The target is an amidohydrolase from Brachybacterium, and the sequence shown may be just one domain of it.

Target sequence: MTADRARKKRVRARMARTGESYTAALRHLRSAEGDDVPTTDTTPAPSLRLAVAQTTLRTDPADAAAIRAGAREVLALMREARARGADLLQLPEATLCFPDKRLLSRSREEITDADWSRLAWDELDRAVAAIRSGARELSLRTVLGVQTRAAEAPRPRSSLLVIGPDGAIEAQYDERRLSRTKEAHLYERGHAQVTIDVGGIRLGLASGLEVLFGDVFLGYEDAGADAVLVSCQAPADADASYGLVISALAMARQHGLSIGWSASTASAAHAPSGVIGPDGRWAATCPEQERPAVVVHEIGARPEGGPRAWRRAMVAAD

The site is a mostly helical surface with adjoining loops, where small alanines lie among arginines and acidic residues. The starting design is a 64-residue minibinder.

Starting sequence: MEEARKRYKFLKKLFFYLFFDEYDDDELEEFKDLPEEDKEKIAKEYMDLDYYLFNGGKYFFFFF

The two are predicted to dock like this:
Amino acid sequence: MTADRARKKRVRARMARTGESYTAALRHLRSAEGDDVPTTDTTPAPSLRLAVAQTTLRTDPADAAAIRAGAREVLALMREARARGADLLQLPEATLCFPDKRLLSRSREEITDADWSRLAWDELDRAVAAIRSGARELSLRTVLGVQTRAAEAPRPRSSLLVIGPDGAIEAQYDERRLSRTKEAHLYERGHAQVTIDVGGIRLGLASGLEVLFGDVFLGYEDAGADAVLVSCQAPADADASYGLVISALAMARQHGLSIGWSASTASAAHAPSGVIGPDGRWAATCPEQERPAVVVHEIGARPEGGPRAWRRAMVAAD
Amino acid sequence: MEEARKRYKFLKKLFFYLFFDEYDDDELEEFKDLPEEDKEKIAKEYMDLDYYLFNGGKYFFFFF
């Protein structure tokens, strides 16, 4: 077996184990071999210009005009992100409508099982079609938060759609760790983690309150993710937003992951949307003002070695 | 197939004009006062054709 064949076999075995692209698996294997001096390797390290959007919060499920306005806002932010050289735009959880659960309930005094016929589905579907067309026109991969329906399921899922630069749906992530209200009354849970590979950078997808769940981030770290996109709707309340933000910073730091944090303008004063680096610090943020915005930041491969590798070795020894 | 692509390009402009305040081509003006039912038929035709041309064979659908 030639050295080239042996290397390709090891790369493919890693791909099968991790779900990484060939390029990512090769890069990781070369780094893991550690003893190689990179004296002749001039291959640029992979990177991704991530745009993170902060969008207007819209909560009336029956307001078709608001859903249309949301789509126009998203299209404008997509044009801005592309003009700034973004490779991917991340949008918040339930970008076009994050329904007020009381407006889906039979009772205004108490939350009951949701009546999803109250959502303007025709307008939502048209908005998604417009955004898919925009992604194709701009050649801009876009992660959109939206409710999705399955014919056999009584409830929709709270999803992140990965819309490719050709306008095709490349992947769908369904929120797995639902809040009590979501699980009891609103949504069907998802069952699988989802990663996507963009330009040699592996991205995990997470939504809503999943930022509070360490097992989600450990799973993505184990899958070889370099970053996790957390699309959420953070509360306007400062104390509640602080809890979510500090969790995001901790997850980035503990796992060596960049985090895209995309939320609405409602939380911008206390939890502006932006990019958290693998050191657990904000690398870029949208304005703290309650207005639509996008920020663009370059993210790279997950850092090799260091304290994270040491912590993992300590745990494995147990 | 060439006629389908020409239809698609026109429908795209019309869809964005009617629902998202885009384009102002003179040829679109005659449609601005269509009944809502007729606008909905146009949207459905555009969305069906867009799906056929750009999402055929994909495993993921955003509505059911």

At the start, phenylalanines on binder helix 1 cover the area around target R126 and A130, while helix 3 reaches target R132 and R136. All structures and changes in binding described here are computed, not measured. Each trial applies its swaps to the working design, the best binder so far.

## Trial 1: F15I, Y46K, F60Y

Binder F15 rests against target R126 and A130, Y46 grazes target A129, S133 and R136, and F60 has no lasting contact. Together the swaps are expected to hurt badly. The variant cannot be placed reliably on the target, and no single swap can be blamed. The starting design stays.

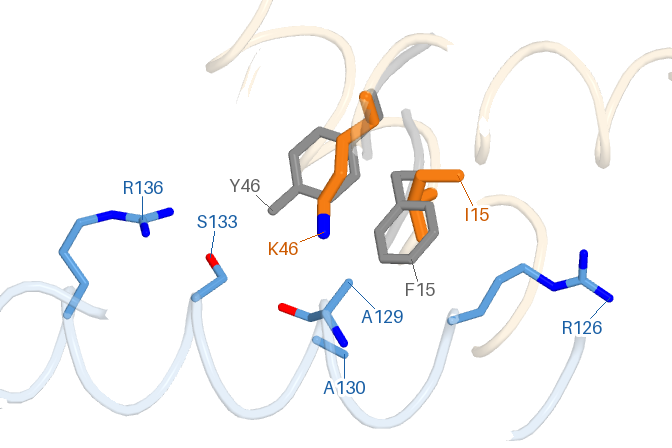
Y46K and F15I, overlaid on the earlier pose near target R126, A130 and S133, with old side chains gray, new ones orange and target residues blue. Each close-up shows one of several predicted models, with close polar atoms joined by dashes; the text follows the consensus of the predictions, so the two can differ.

## Trial 2: E22M, N55F

Binder E22 forms a salt bridge with target R79, while N55 touches target R132 and hydrogen-bonds to the backbone of target I169. This pair is expected to help, and both swaps enter the working design. M22 lies against target R72 and L75, and F55 against target R132, G167 and A168. Added nonpolar contact may outweigh the lost polar links, which include binder D50's bridge to target R132.

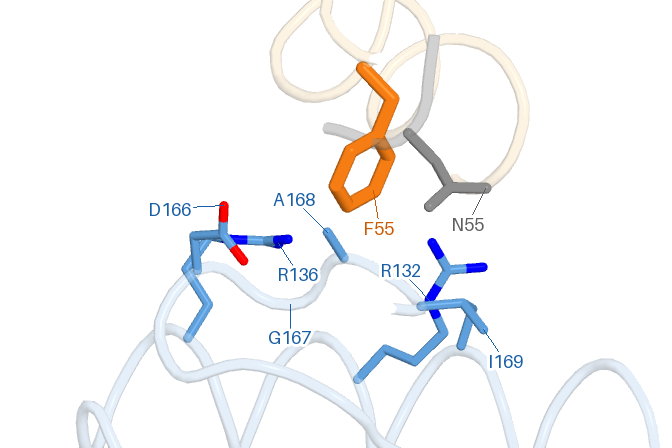
N55F beside target R132, G167, A168 and I169.

## Trial 3: D50E

On binder helix 3, D50 pairs with target R136. Lengthening it is expected to hurt, so aspartate stays. E50 keeps the salt bridge, but binder K12 now touches target E137 and sits near the like-charged target R136. That repulsion, or glutamate's extra flexibility, may be the cost.

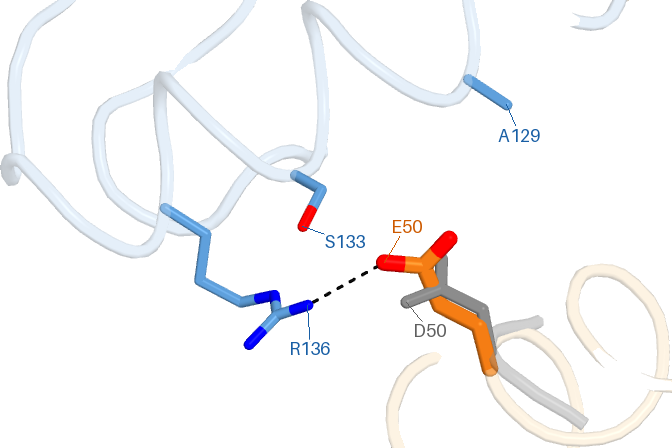
D50E with target A129, S133 and R136.

## Trial 4: F15I

This time binder F15, which covers target R126 and A130, changes alone. The swap is expected to hurt severely and is dropped. No dependable binding position emerges. Branched isoleucine probably cannot replace a flat ring lying over an alanine and an arginine's side chain, which could also account for trial 1.

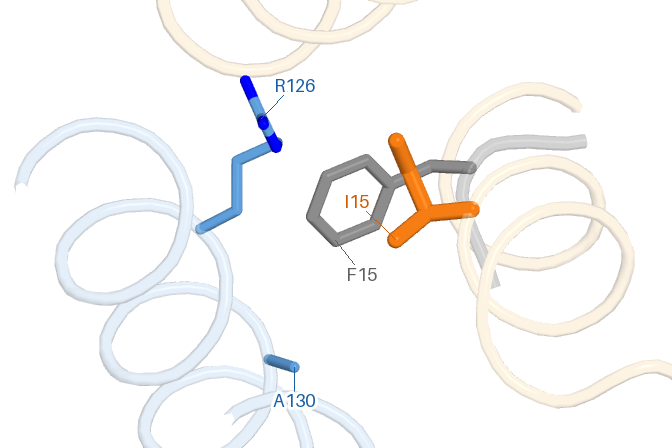
F15I overlaid on the earlier pose, with target R126 and A130.

## Trial 5: F16I, F19Y

In helix 1, binder F16 contacts target A130 and S133, and F19 contacts target R126. The combination is expected to hurt greatly, and neither swap is kept. The model finds no convincing placement. Losing the ring at 16 or adding a hydroxyl at 19 could each disturb the fit.

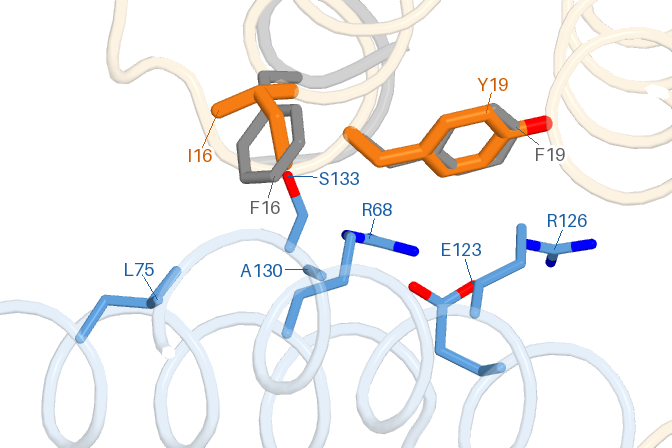
F19Y and F16I among target R68, R126, A130 and S133.

## Trial 6: F19P, Y59W

Binder F19 leans on target R126, while loop residue Y59 hydrogen-bonds to target D166 and touches target A168. Expected to hurt badly, these swaps are discarded. How the variant would sit is unclear. Proline may distort helix 1, and tryptophan lacks tyrosine's hydroxyl, but their effects cannot be separated.

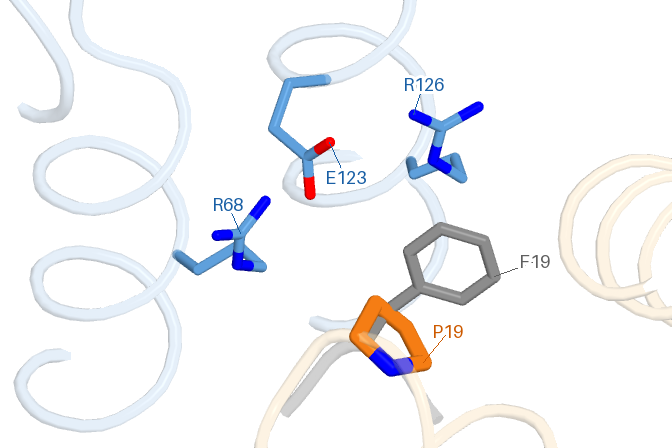
F19P near target R68, E123 and R126.

## Trial 7: F60P

F60 sits in the binder's closing loop and makes no consistent contact with the target. Proline here is expected to help and joins the working design. P60 makes none either, so contacts do not explain the gain. It may stiffen the loop.

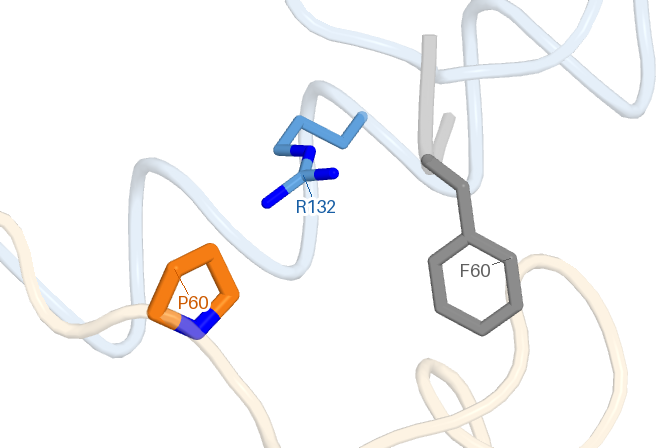
F60P near target R132, with the old binder laid onto the new pose.

## Trial 8: F20Y, D48M, F55N

Binder F20 spans target R68, A71, R72, R126, A127 and A130. D48 on helix 3 has no regular partner, and F55 touches target G167 and A168. The set is expected to help, and all three swaps carry forward.

The binder shifts. Y20 leaves target R126 and A127 but keeps its other partners, M48 stays free, and N55 regains its bond to the backbone of target I169. Binder D50 bridges to target R132 again, F54 makes a backbone-to-backbone hydrogen bond with target A168, and F61 reaches target R149. Meanwhile F19 loses target R68 and M22 loses target L75. Closer engagement of the target's loops may explain the gain, though no swap can be credited alone.

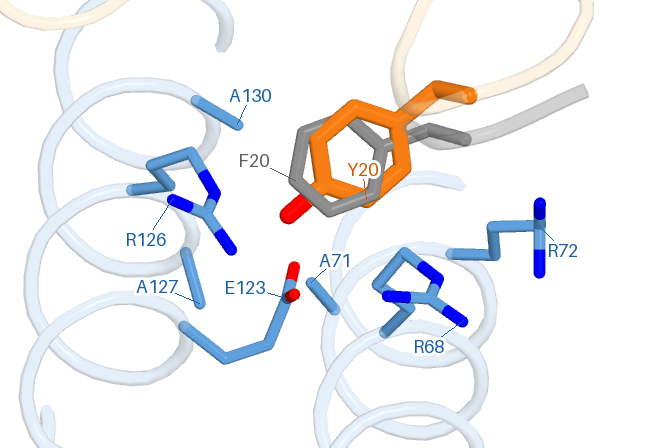
F20Y among target R68, A71, R72, R126, A127 and A130.

## Trial 9: Y23D, D24S

Neither of these binder loop residues holds on to the target. Predicted binding is essentially unchanged, and the working design stands. The replacements also stay clear, which probably explains the indifference, although binder K12 gains some contact with target E137.

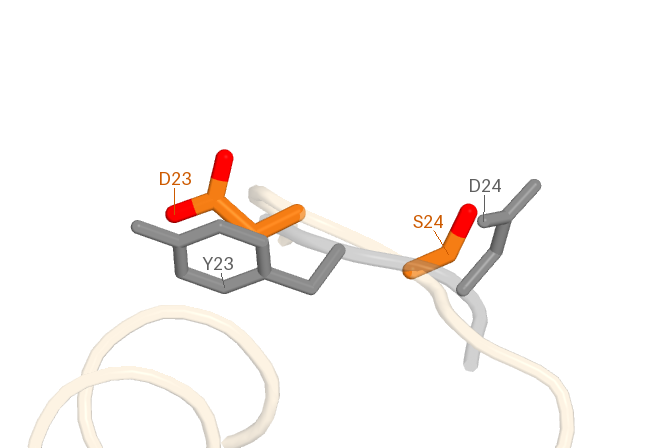
Y23D and D24S, with no target residue near enough to draw.

## Trial 10: Y20F, E45L, D50E

Binder Y20 meets target R68, A71, R72 and A130. On helix 3, E45 has no stable contact and D50 pairs with target R132. These swaps are expected to hurt heavily and are set aside. F20 recovers target R126 and A127 and L45 remains free, but E50 loses the bridge and only brushes target S133. Binder F62 also loses target D125. D50E is a plausible culprit given trial 3, though the others may contribute.

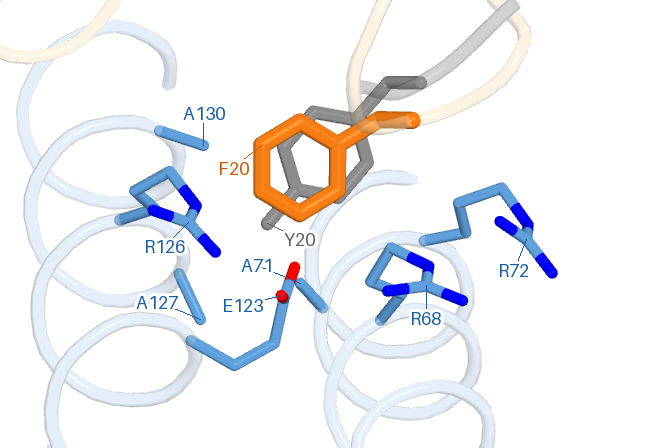
Y20F with target R68, A71, R72, R126, A127 and A130.

## Trial 11: F16I, Y20F, F54V

Binder F16 lies on target A130 and S133, and Y20 on target R68, A71, R72 and A130. F54 rests on target R136 and shares a backbone bond with target A168. Changing all three is expected to hurt sharply, so none is retained. No trustworthy complex is predicted, perhaps because smaller branched side chains leave gaps where the rings at 16 and 54 sat.

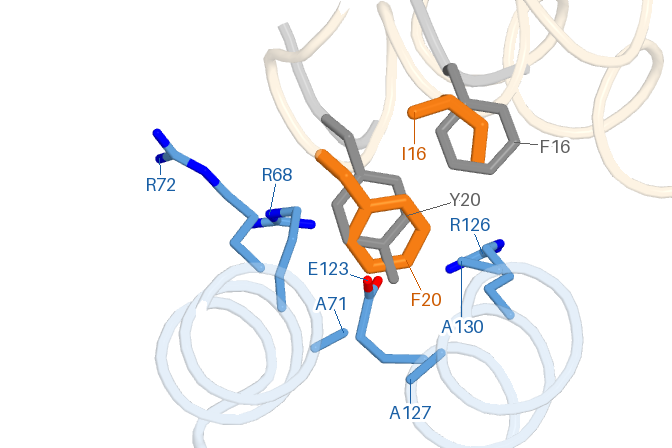
Y20F and F16I near target R68, A71, R72 and A130.

## Trial 12: Y51M, F54K, F61D

Binder Y51 lies along target R132, F54 engages target R136 and A168, and F61 covers the target loop from R149 to A151. The result is expected to hurt a great deal and is not adopted. The variant has no well-defined position. Removing these rings probably strips away packing, and K54 may also repel target R136.

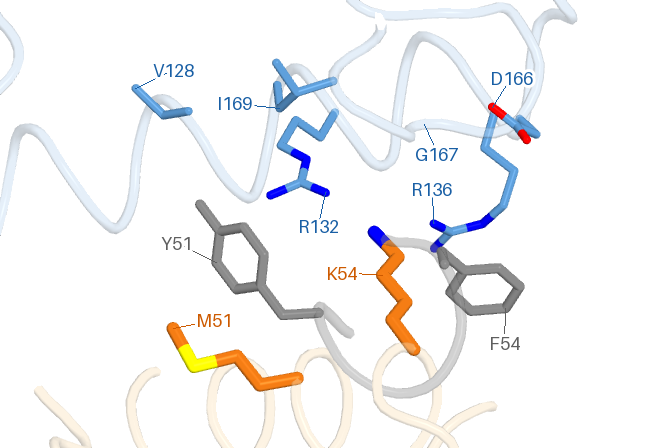
F54K and Y51M beside target R132, R136 and I169.

## Trial 13: E40Y, F62L

Binder E40, on helix 3, sits near the like-charged target D122, and loop residue F62 touches target D125 and R149. On balance the swaps are expected to hurt, leaving the working design as it is. Y40 reaches target R126, but L62 keeps only target R149. Binder F54 loses its bond to target A168, and F61 loses target A150. A looser hold on the loops may outweigh any relief from repulsion.

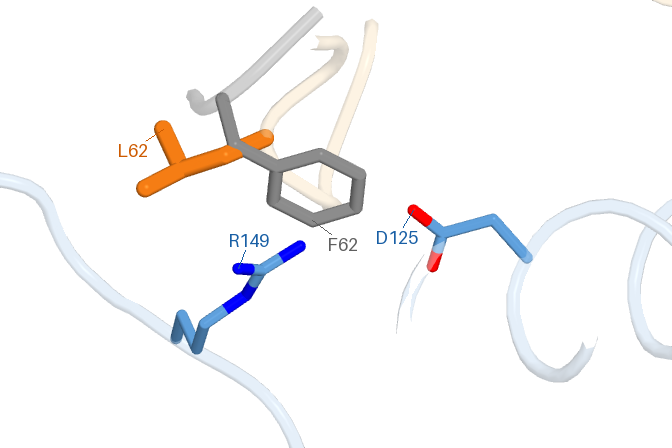
F62L with target D125 and R149.

## Trial 14: K12E, D50N

Binder K12 and D50 form salt bridges with target E137 and R132, respectively. Altering both charges is expected to hurt severely, and the originals remain. The binder's placement becomes uncertain. E12 probably repels target E137, and neutral N50 cannot form a salt bridge, but their shares of the loss are unknown.

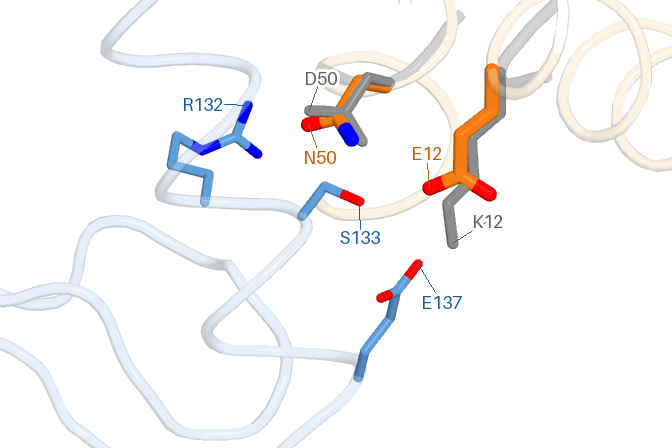
K12E and D50N overlaid on the earlier pose, with target R132, S133 and E137.

## Trial 15: K12Q, F16I

On helix 1, binder K12 pairs with target E137, and F16 covers target A130 and S133. This pair is expected to hurt greatly and is dropped. Q12 hydrogen-bonds to target S133, while I16 retains only target A130. Despite new contacts elsewhere, binder Y51 leaves target R132, and the bonds to the backbone of target A168 and I169 disappear. Every variant carrying F16I fares poorly, suggesting that the ring matters, but the swap is never tested alone.

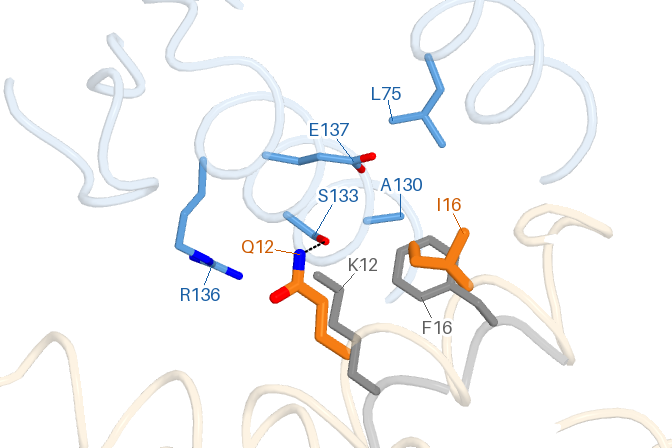
F16I and K12Q near target A130, S133 and E137.

## Trial 16: Y51K

Binder Y51, on helix 3, rests against target R132. Lysine is expected to hurt badly, so tyrosine stays. K51 finds no lasting contact, and binder N55 bonds to target R132 instead of I169. F54 loses its bond to target A168, and F61 leaves target R149. A positive charge replacing a ring beside an arginine probably unsettles this end of the interface.

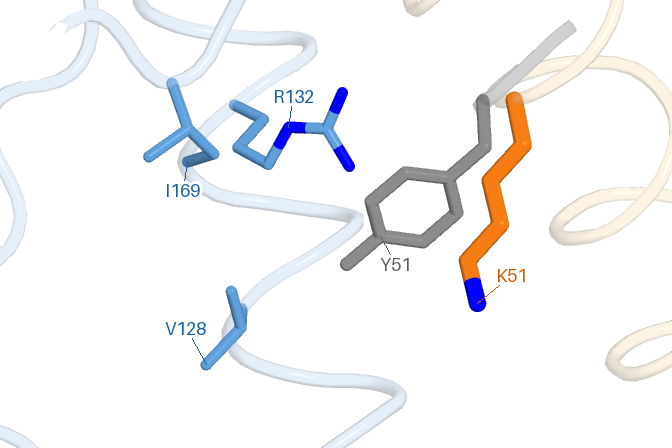
Y51K with target V128, R132 and I169.

## What the predictions favor

The best design comes from trial 8 and is predicted to bind far better than the start, with a confidently modelled interface. It carries F20Y, E22M, D48M and F60P, with position 55 back to asparagine.

Final sequence: MEEARKRYKFLKKLFFYLFYDMYDDDELEEFKDLPEEDKEKIAKEYMMLDYYLFNGGKYPFFFF

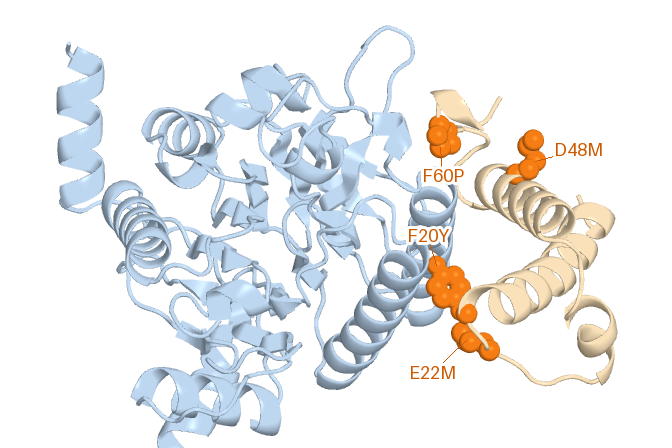
The final complex, with the target pale blue, the binder pale orange and side chains that differ from the start as orange spheres.

The predictions favor aromatic rings over this target's alanines and along its arginines. Binder F15, F16, F19 and Y20 cover the patch around target A71, R126 and A130, with nonpolar A43 and M47 alongside. Binder Y51 and F54 meet target R132 and R136, and F61 and F62 meet target R149. Single swaps support F15 and Y51 most directly.

Around these rings, the favored binder has a positive residue at 12 for target E137, a short acid at 50 for target R132, asparagine at 55 for the backbone of target I169, and proline at 60. The predictions argue against trading interface rings for branched or charged side chains, lengthening D50, or removing the charge pairs at 12 and 50, although much of that evidence comes from combined swaps.